# Editing a minibinder against an ATP-grasp domain-containing protein

The target is an ATP-grasp domain-containing protein from Hyphomicrobiales.

Target sequence: MAQSDFVRYSGGMTQDQDIPNNVKRAVEKVLRDRLGPAGFSGADIRADRDVDGDPILLVDVNYNFVDRPISSKITFGLPTEVRKALISLGESRFPQIRHHFNEQQKIAS

Starting binder: MSARTLELAFYENELERAEAWINLYEAQLKHPEKLSPEEVAEVQDDLKDTKIRYDFYYAEAKKLQ

Folding the sequences together gives this model.
Amino acid sequence: MAQSDFVRYSGGMTQDQDIPNNVKRAVEKVLRDRLGPAGFSGADIRADRDVDGDPILLVDVNYNFVDRPISSKITFGLPTEVRKALISLGESRFPQIRHHFNEQQKIAS
Amino acid sequence: MSARTLELAFYENELERAEAWINLYEAQLKHPEKLSPEEVAEVQDDLKDTKIRYDFYYAEAKKLQ
């Protein structure tokens, strides 16, 4: 495996470690299944640490503009469902999910 | 991860989610003319519920910190 793309200078950080492709696909599937009606466009998933230094998966969810209001109820239980999928693959890192709405959504719904 | 740490992580996820949706709803309500009356009512209800959830999770998270 070519190591240069994943061994770029980190300065002692561990958040640049590889996340297995099957883990990324499983997270993306849960997100698309649940958030598709809200305009889910994709997620950026990377290793990180929380404020206590515990390893996490940072999941940045991106949305397309939709020409109607979106209910937050579509996201209820989402971290639990993502974590269940991760555990089933042997991934113990906790998913911290952040939501990034399209800027047009804030100005014109 | 301990049970306390896991519980706090879920509350912090809920706080992040609630804050993102509150900001969205408040921005949309600055221009209610772009929504139908039914849509305005839905956003207002969701905003109210989301603020209640934020306050609950904030208080629960603070107990664990």

All structures and binding effects described here are predicted, not measured.

## Step 1: tryptophan 21 to glutamine, alanine 27 to glutamate, glutamine 28 to valine

If the binder receives these three edits, it is predicted to bind much less strongly, so the starting design remains the current lead. On the binder's first helix, Trp21 packs against target Ser71, Ser72, Thr75 and Phe101, Ala27 meets target Lys106, and Gln28 grazes the surface. None of the replacements keeps a steady contact, and the binder sits differently. Losing the broad tryptophan ring is a plausible cause, though untested alone.

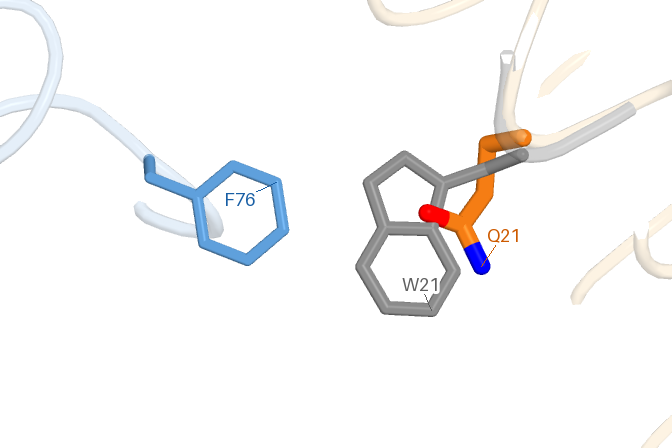
Tryptophan 21 to glutamine near target Phe76, with the old binder laid onto the new pose (old side chain gray, new orange, target blue). In every panel, a dashed line is a polar contact in that particular model; some don't hold up in repeat predictions, and the text doesn't count them.

## Step 2: alanine 9 to lysine

According to the prediction, the lysine variant binds about as well as the current lead and is not kept. Like alanine, it packs against target Phe94. It adds a salt bridge to target Asp50, whose benefit may be offset by the cost of ordering a flexible side chain.

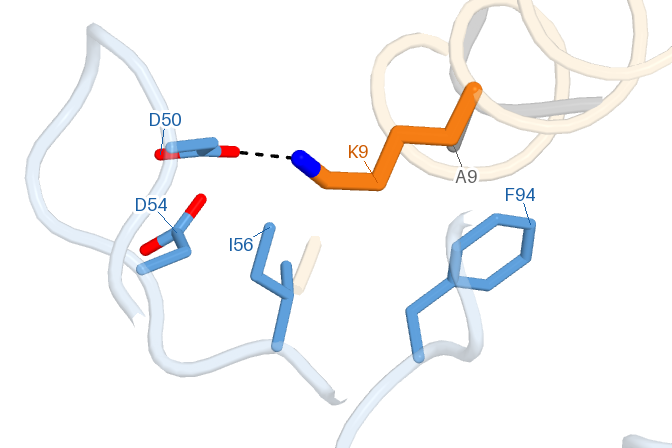
Alanine 9 to lysine, with target Asp50, Asp54 and Phe94.

## Step 3: alanine 9 to valine

The predicted effect of valine here is strongly negative, and the edit is dropped. Valine still touches target Phe94, so the contacts do not explain the loss. Unlike alanine and lysine, it branches close to the backbone, which may suit this helical site poorly.

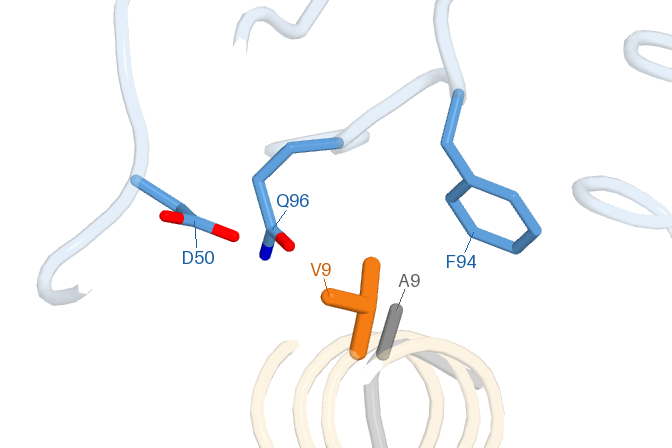
Alanine 9 to valine, with target Asp50, Phe94 and Gln96.

## Step 4: leucine 6 to aspartate, leucine 35 to asparagine, arginine 53 to isoleucine

Predicted binding under these edits is severely impaired, with no reliable placement of the binder, and all are discarded. In the current lead, Leu6 rests on target Arg83 and Phe94, loop residue Leu35 on target Pro69, and second-helix Arg53 on target Phe76. Making both leucines polar may weaken this packing, but no single edit can be blamed.

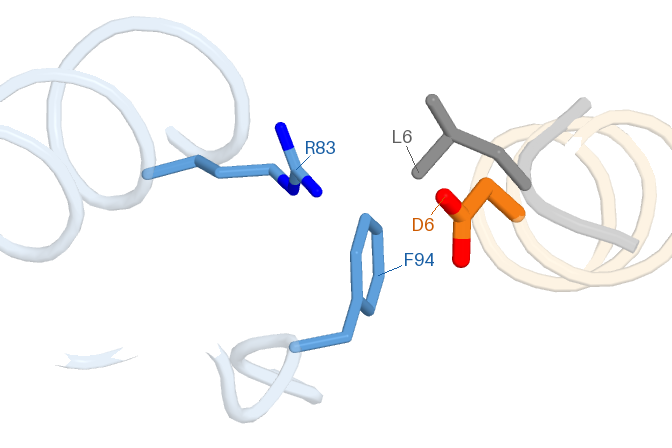
Leucine 6 to aspartate near target Arg83 and Phe94, with the variant laid onto the earlier pose.

## Step 5: lysine 34 to arginine

Arginine in the binder's loop is expected to leave binding about the same and is not adopted. Lysine only brushes target Ala108, whereas arginine packs against it, apparently to little advantage.

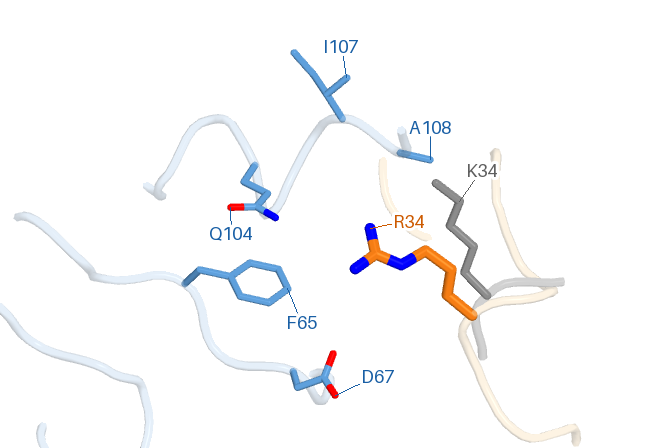
Lysine 34 to arginine, with target Ile107 and Ala108.

## Step 6: arginine 17 to tryptophan

If the binder takes tryptophan at 17, it is predicted to bind about as strongly, so the current lead stands. Arginine hydrogen-bonds to target Thr75 and packs against Phe76 and His99. Tryptophan gives up that bond and reaches the target's hydrophobic Leu35, Leu78, Pro79 and Ile97. The gains and losses seem to cancel.

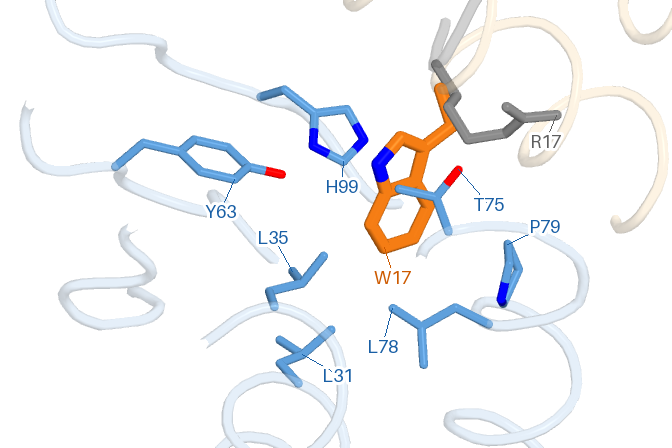
Arginine 17 to tryptophan, with target Leu35, Thr75, Leu78, Pro79 and His99.

## Step 7: arginine 17 to glutamine

According to the prediction, the glutamine variant binds better, and it becomes the current lead. Gln17 trades arginine's contacts with target Thr75 and Phe76 for packing on Pro79 and Ile97 and a hydrogen bond to His99. Nearby, binder Glu16 gains a hydrogen bond to target Gln96. A neutral amide may suit this partly hydrophobic site by bonding to the histidine without bringing in a charge.

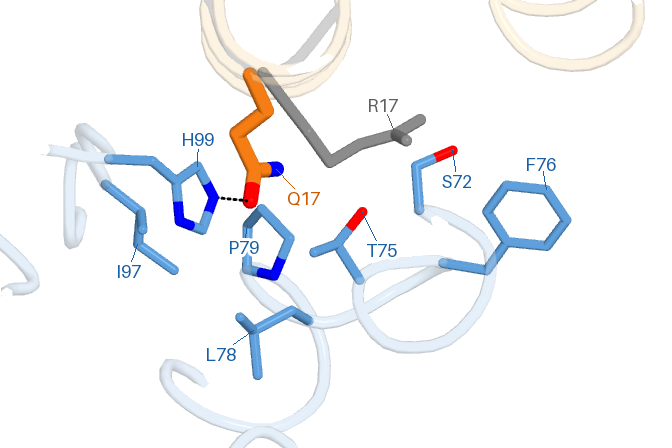
Arginine 17 to glutamine, with target Thr75, Phe76, Pro79, Ile97 and His99.

## Step 8: glutamate 14 to arginine, glutamine 17 to isoleucine, glutamate 39 to lysine

The computed effect of this trio is strongly negative, with no dependable pose, and it is rejected. Isoleucine cannot make glutamine's hydrogen bond to target His99. The other edits reverse charges against target Pro79 and Pro69, respectively. Any of these changes could contribute.

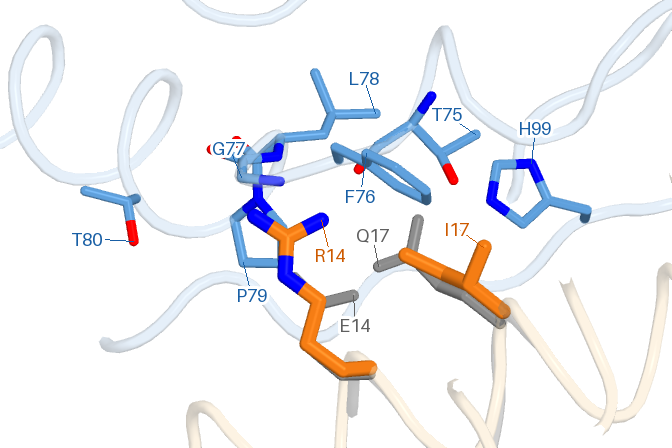
Glutamine 17 to isoleucine and glutamate 14 to arginine near target Pro79 and His99, with the variant laid onto the earlier pose.

## Step 9: leucine 24 to phenylalanine

Modelled binding with phenylalanine at 24 is greatly impaired, so leucine stays. Leucine packs against target Phe101, Gln105 and Lys106, while the ring keeps only Phe101 and reaches Ile70. Further along the helix, binder Asn13 loses its hydrogen bond to the backbone of target Ile97 and gains one to that of Pro95. The rigid ring probably shifts how the whole helix sits.

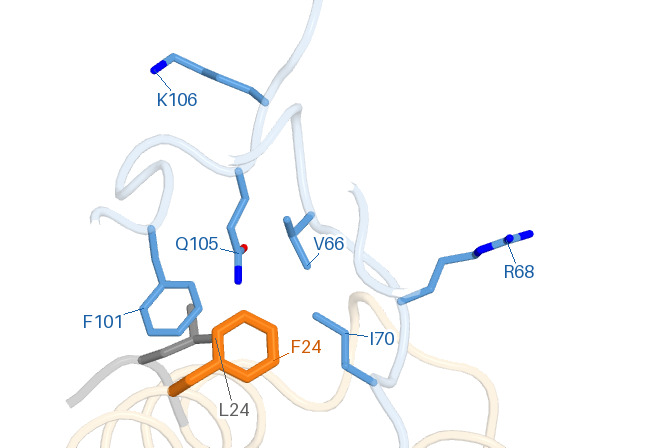
Leucine 24 to phenylalanine, with target Ile70, Phe101, Gln105 and Lys106.

## Step 10: valine 43 to isoleucine

Isoleucine on the second helix is predicted to leave the binder about equally potent and is not retained. Both side chains pack against target Pro69, so the extra carbon appears to add little.

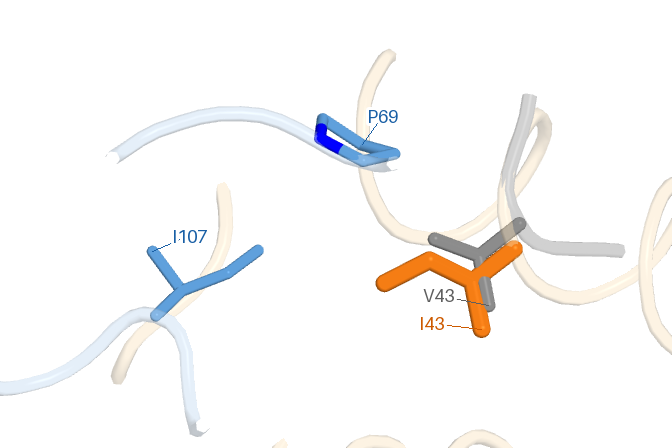
Valine 43 to isoleucine, with target Pro69 and Ile107.

## Step 11: leucine 6 to isoleucine

If Leu6 becomes isoleucine, the binder is expected to bind about as strongly, and the current lead is unchanged. Isoleucine keeps the packing on target Arg83 but loses Phe94, suggesting that this particular contact is dispensable.

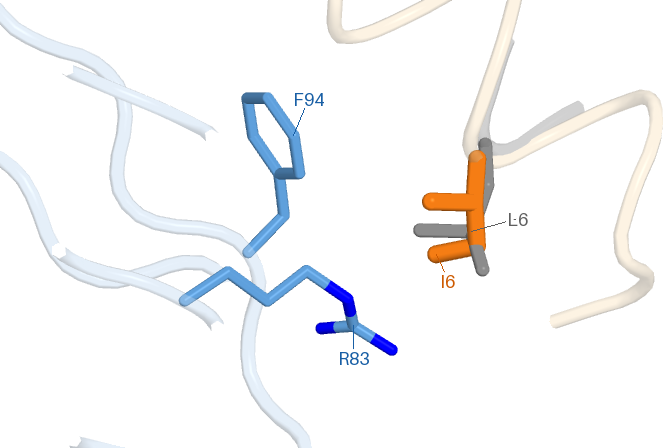
Leucine 6 to isoleucine, with target Arg83 and Phe94.

## Step 12: aspartate 46 to glutamate

According to the prediction, the glutamate variant binds better, and it takes over as the current lead. From the second helix, aspartate only packs against target Ser71, whereas glutamate also hydrogen-bonds to it. The extra methylene likely brings the same charge within bonding reach. Binder Phe10 also gains packing on target Thr80 and Arg83, so the benefit may not be purely local.

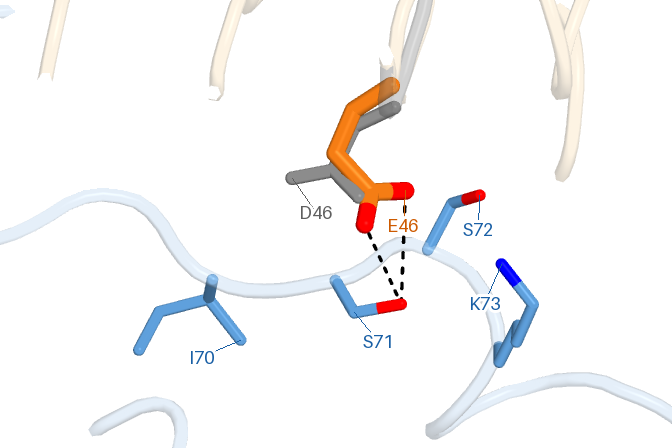
Aspartate 46 to glutamate, with target Ser71, Ser72 and Lys73.

## Step 13: leucine 6 to lysine, asparagine 13 to glutamate, glutamine 28 to methionine

The predicted effect of these edits is sharply negative, leaving the binder's placement uncertain, and none is kept. Asn13 packs among target Pro79, Phe94, Gln96 and Ile97 and hydrogen-bonds to the Ile97 backbone. Glutamate may be costly to bury there, and lysine brings a positive charge toward target Arg83. Gln28 has no steady contact to lose. The individual effects remain unresolved.

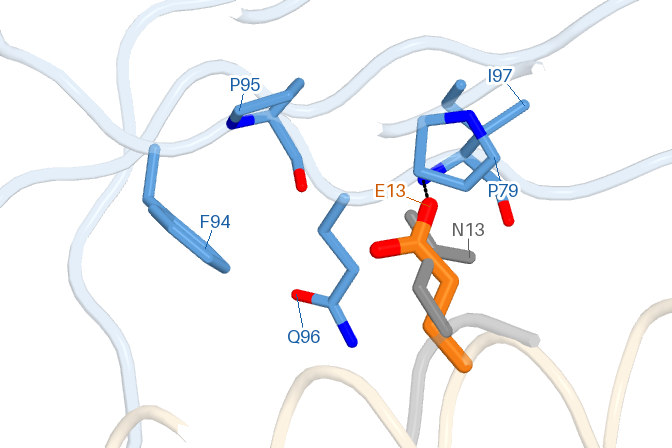
Asparagine 13 to glutamate, with target Pro79, Phe94, Gln96 and Ile97.

## Step 14: leucine 24 to phenylalanine, glutamate 46 to valine, aspartate 49 to tyrosine

Computed binding under this combination is badly impaired, no trustworthy pose emerges, and the current lead holds. Valine cannot hydrogen-bond to target Ser71, and tyrosine cannot replace Asp49's salt bridge to target Lys73. Phenylalanine 24 is already harmful alone in step 9, however, so the cost of those polar losses is unknown.

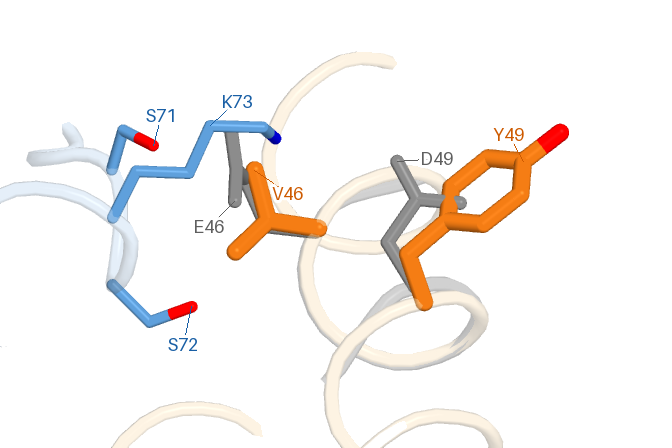
Aspartate 49 to tyrosine and glutamate 46 to valine near target Ser71 and Lys73, with the variant laid onto the earlier pose.

## Step 15: alanine 9 to lysine, phenylalanine 10 to threonine, asparagine 13 to serine

These edits are predicted to make the binder more potent, and all three enter the current lead. Lys9 keeps alanine's packing on target Phe94 and forms salt bridges to target Asp50 and Asp54. Thr10 gives up most of phenylalanine's packing on target Pro79, Thr80, Arg83 and Phe94. Ser13 still touches target Pro79 and Phe94 but loses asparagine's hydrogen bond to the Ile97 backbone.

Smaller neighbours may let lysine reach both aspartates. Lysine alone is neutral in step 2, though, so the credit belongs to the combination.

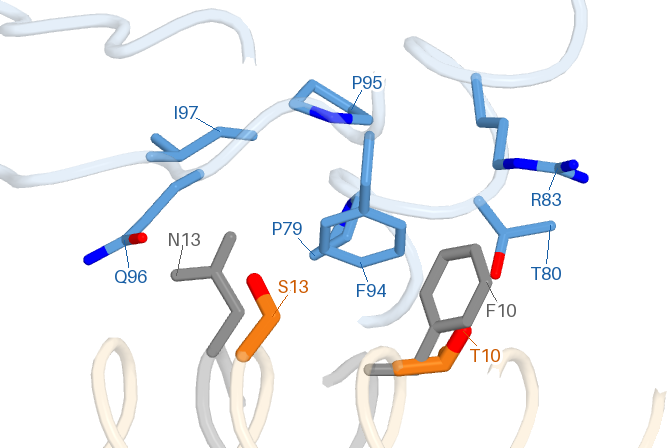
Asparagine 13 to serine and phenylalanine 10 to threonine, with target Pro79, Thr80, Arg83, Phe94 and Ile97.

## Step 16: lysine 34 to valine

If Lys34 becomes valine, predicted binding is about as strong, and the edit is set aside. Lysine now packs against target Ile107 and Ala108, while valine makes no lasting contact. As in step 5, this loop position seems to matter little.

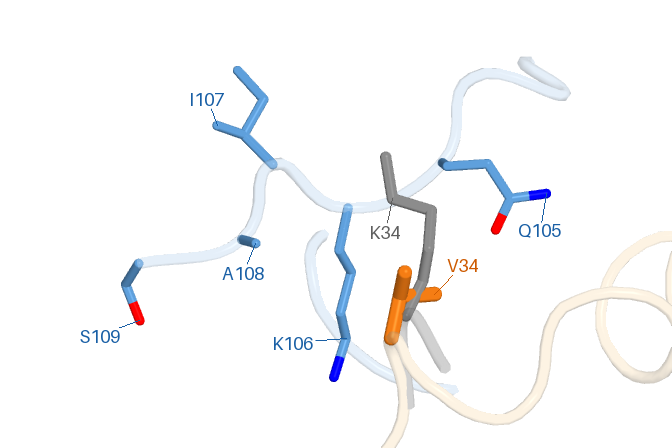
Lysine 34 to valine, with target Ile107 and Ala108.

## Step 17: glutamine 28 to tyrosine

According to the prediction, the tyrosine variant binds much like the current lead and is not carried forward. Glutamine hydrogen-bonds to the backbone of target Gln105. Tyrosine also bonds to that residue and packs against target Pro69 and Ile107, but binder Glu42 loses its contact with Pro69, perhaps cancelling the gain.

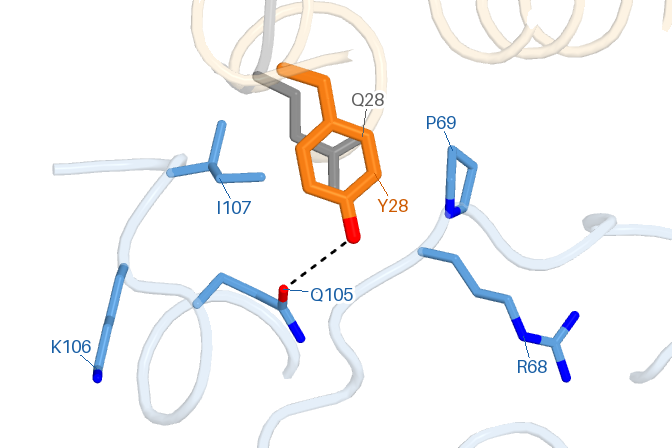
Glutamine 28 to tyrosine, with target Pro69, Gln105 and Ile107.

## The final design and the target's preferences

The best design comes from step 15 and carries Lys9, Thr10, Ser13, Gln17 and Glu46. It is predicted to bind far better than the starting design, with a confidently modelled interface.

Final binder: MSARTLELKTYESELEQAEAWINLYEAQLKHPEKLSPEEVAEVQDELKDTKIRYDFYYAEAKKLQ

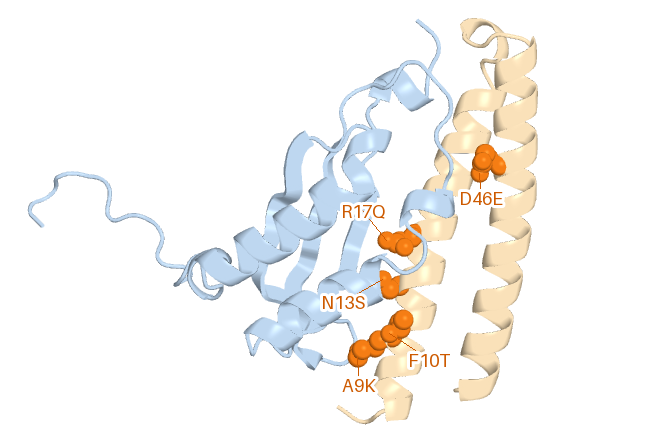
The final complex, with the target pale blue, the binder pale orange and side chains that differ from the start as orange spheres.

On the binder's first helix, the predictions favor glutamine at 17 to bond with target His99, leucine at 24 against target Phe101, and lysine at 9 facing target Asp50 and Asp54, combined with small polar residues at 10 and 13. Trp21 packs broadly from target Ile70 to Thr75 and against Phe101, and Tyr25 bonds to the target backbone at Ile70 and Ser72. Both look worth keeping, although neither is edited alone.

On the second helix, the predictions favor glutamate at 46 to reach target Ser71. Binder positions 6 and 43 tolerate isoleucine, and 28 and 34 allow some variety.

The clearest edits to avoid are valine at 9 and phenylalanine at 24. Charged residues at 6 or 13 and isoleucine at 17 are also suspect, but they appear only in combinations predicted to bind far worse.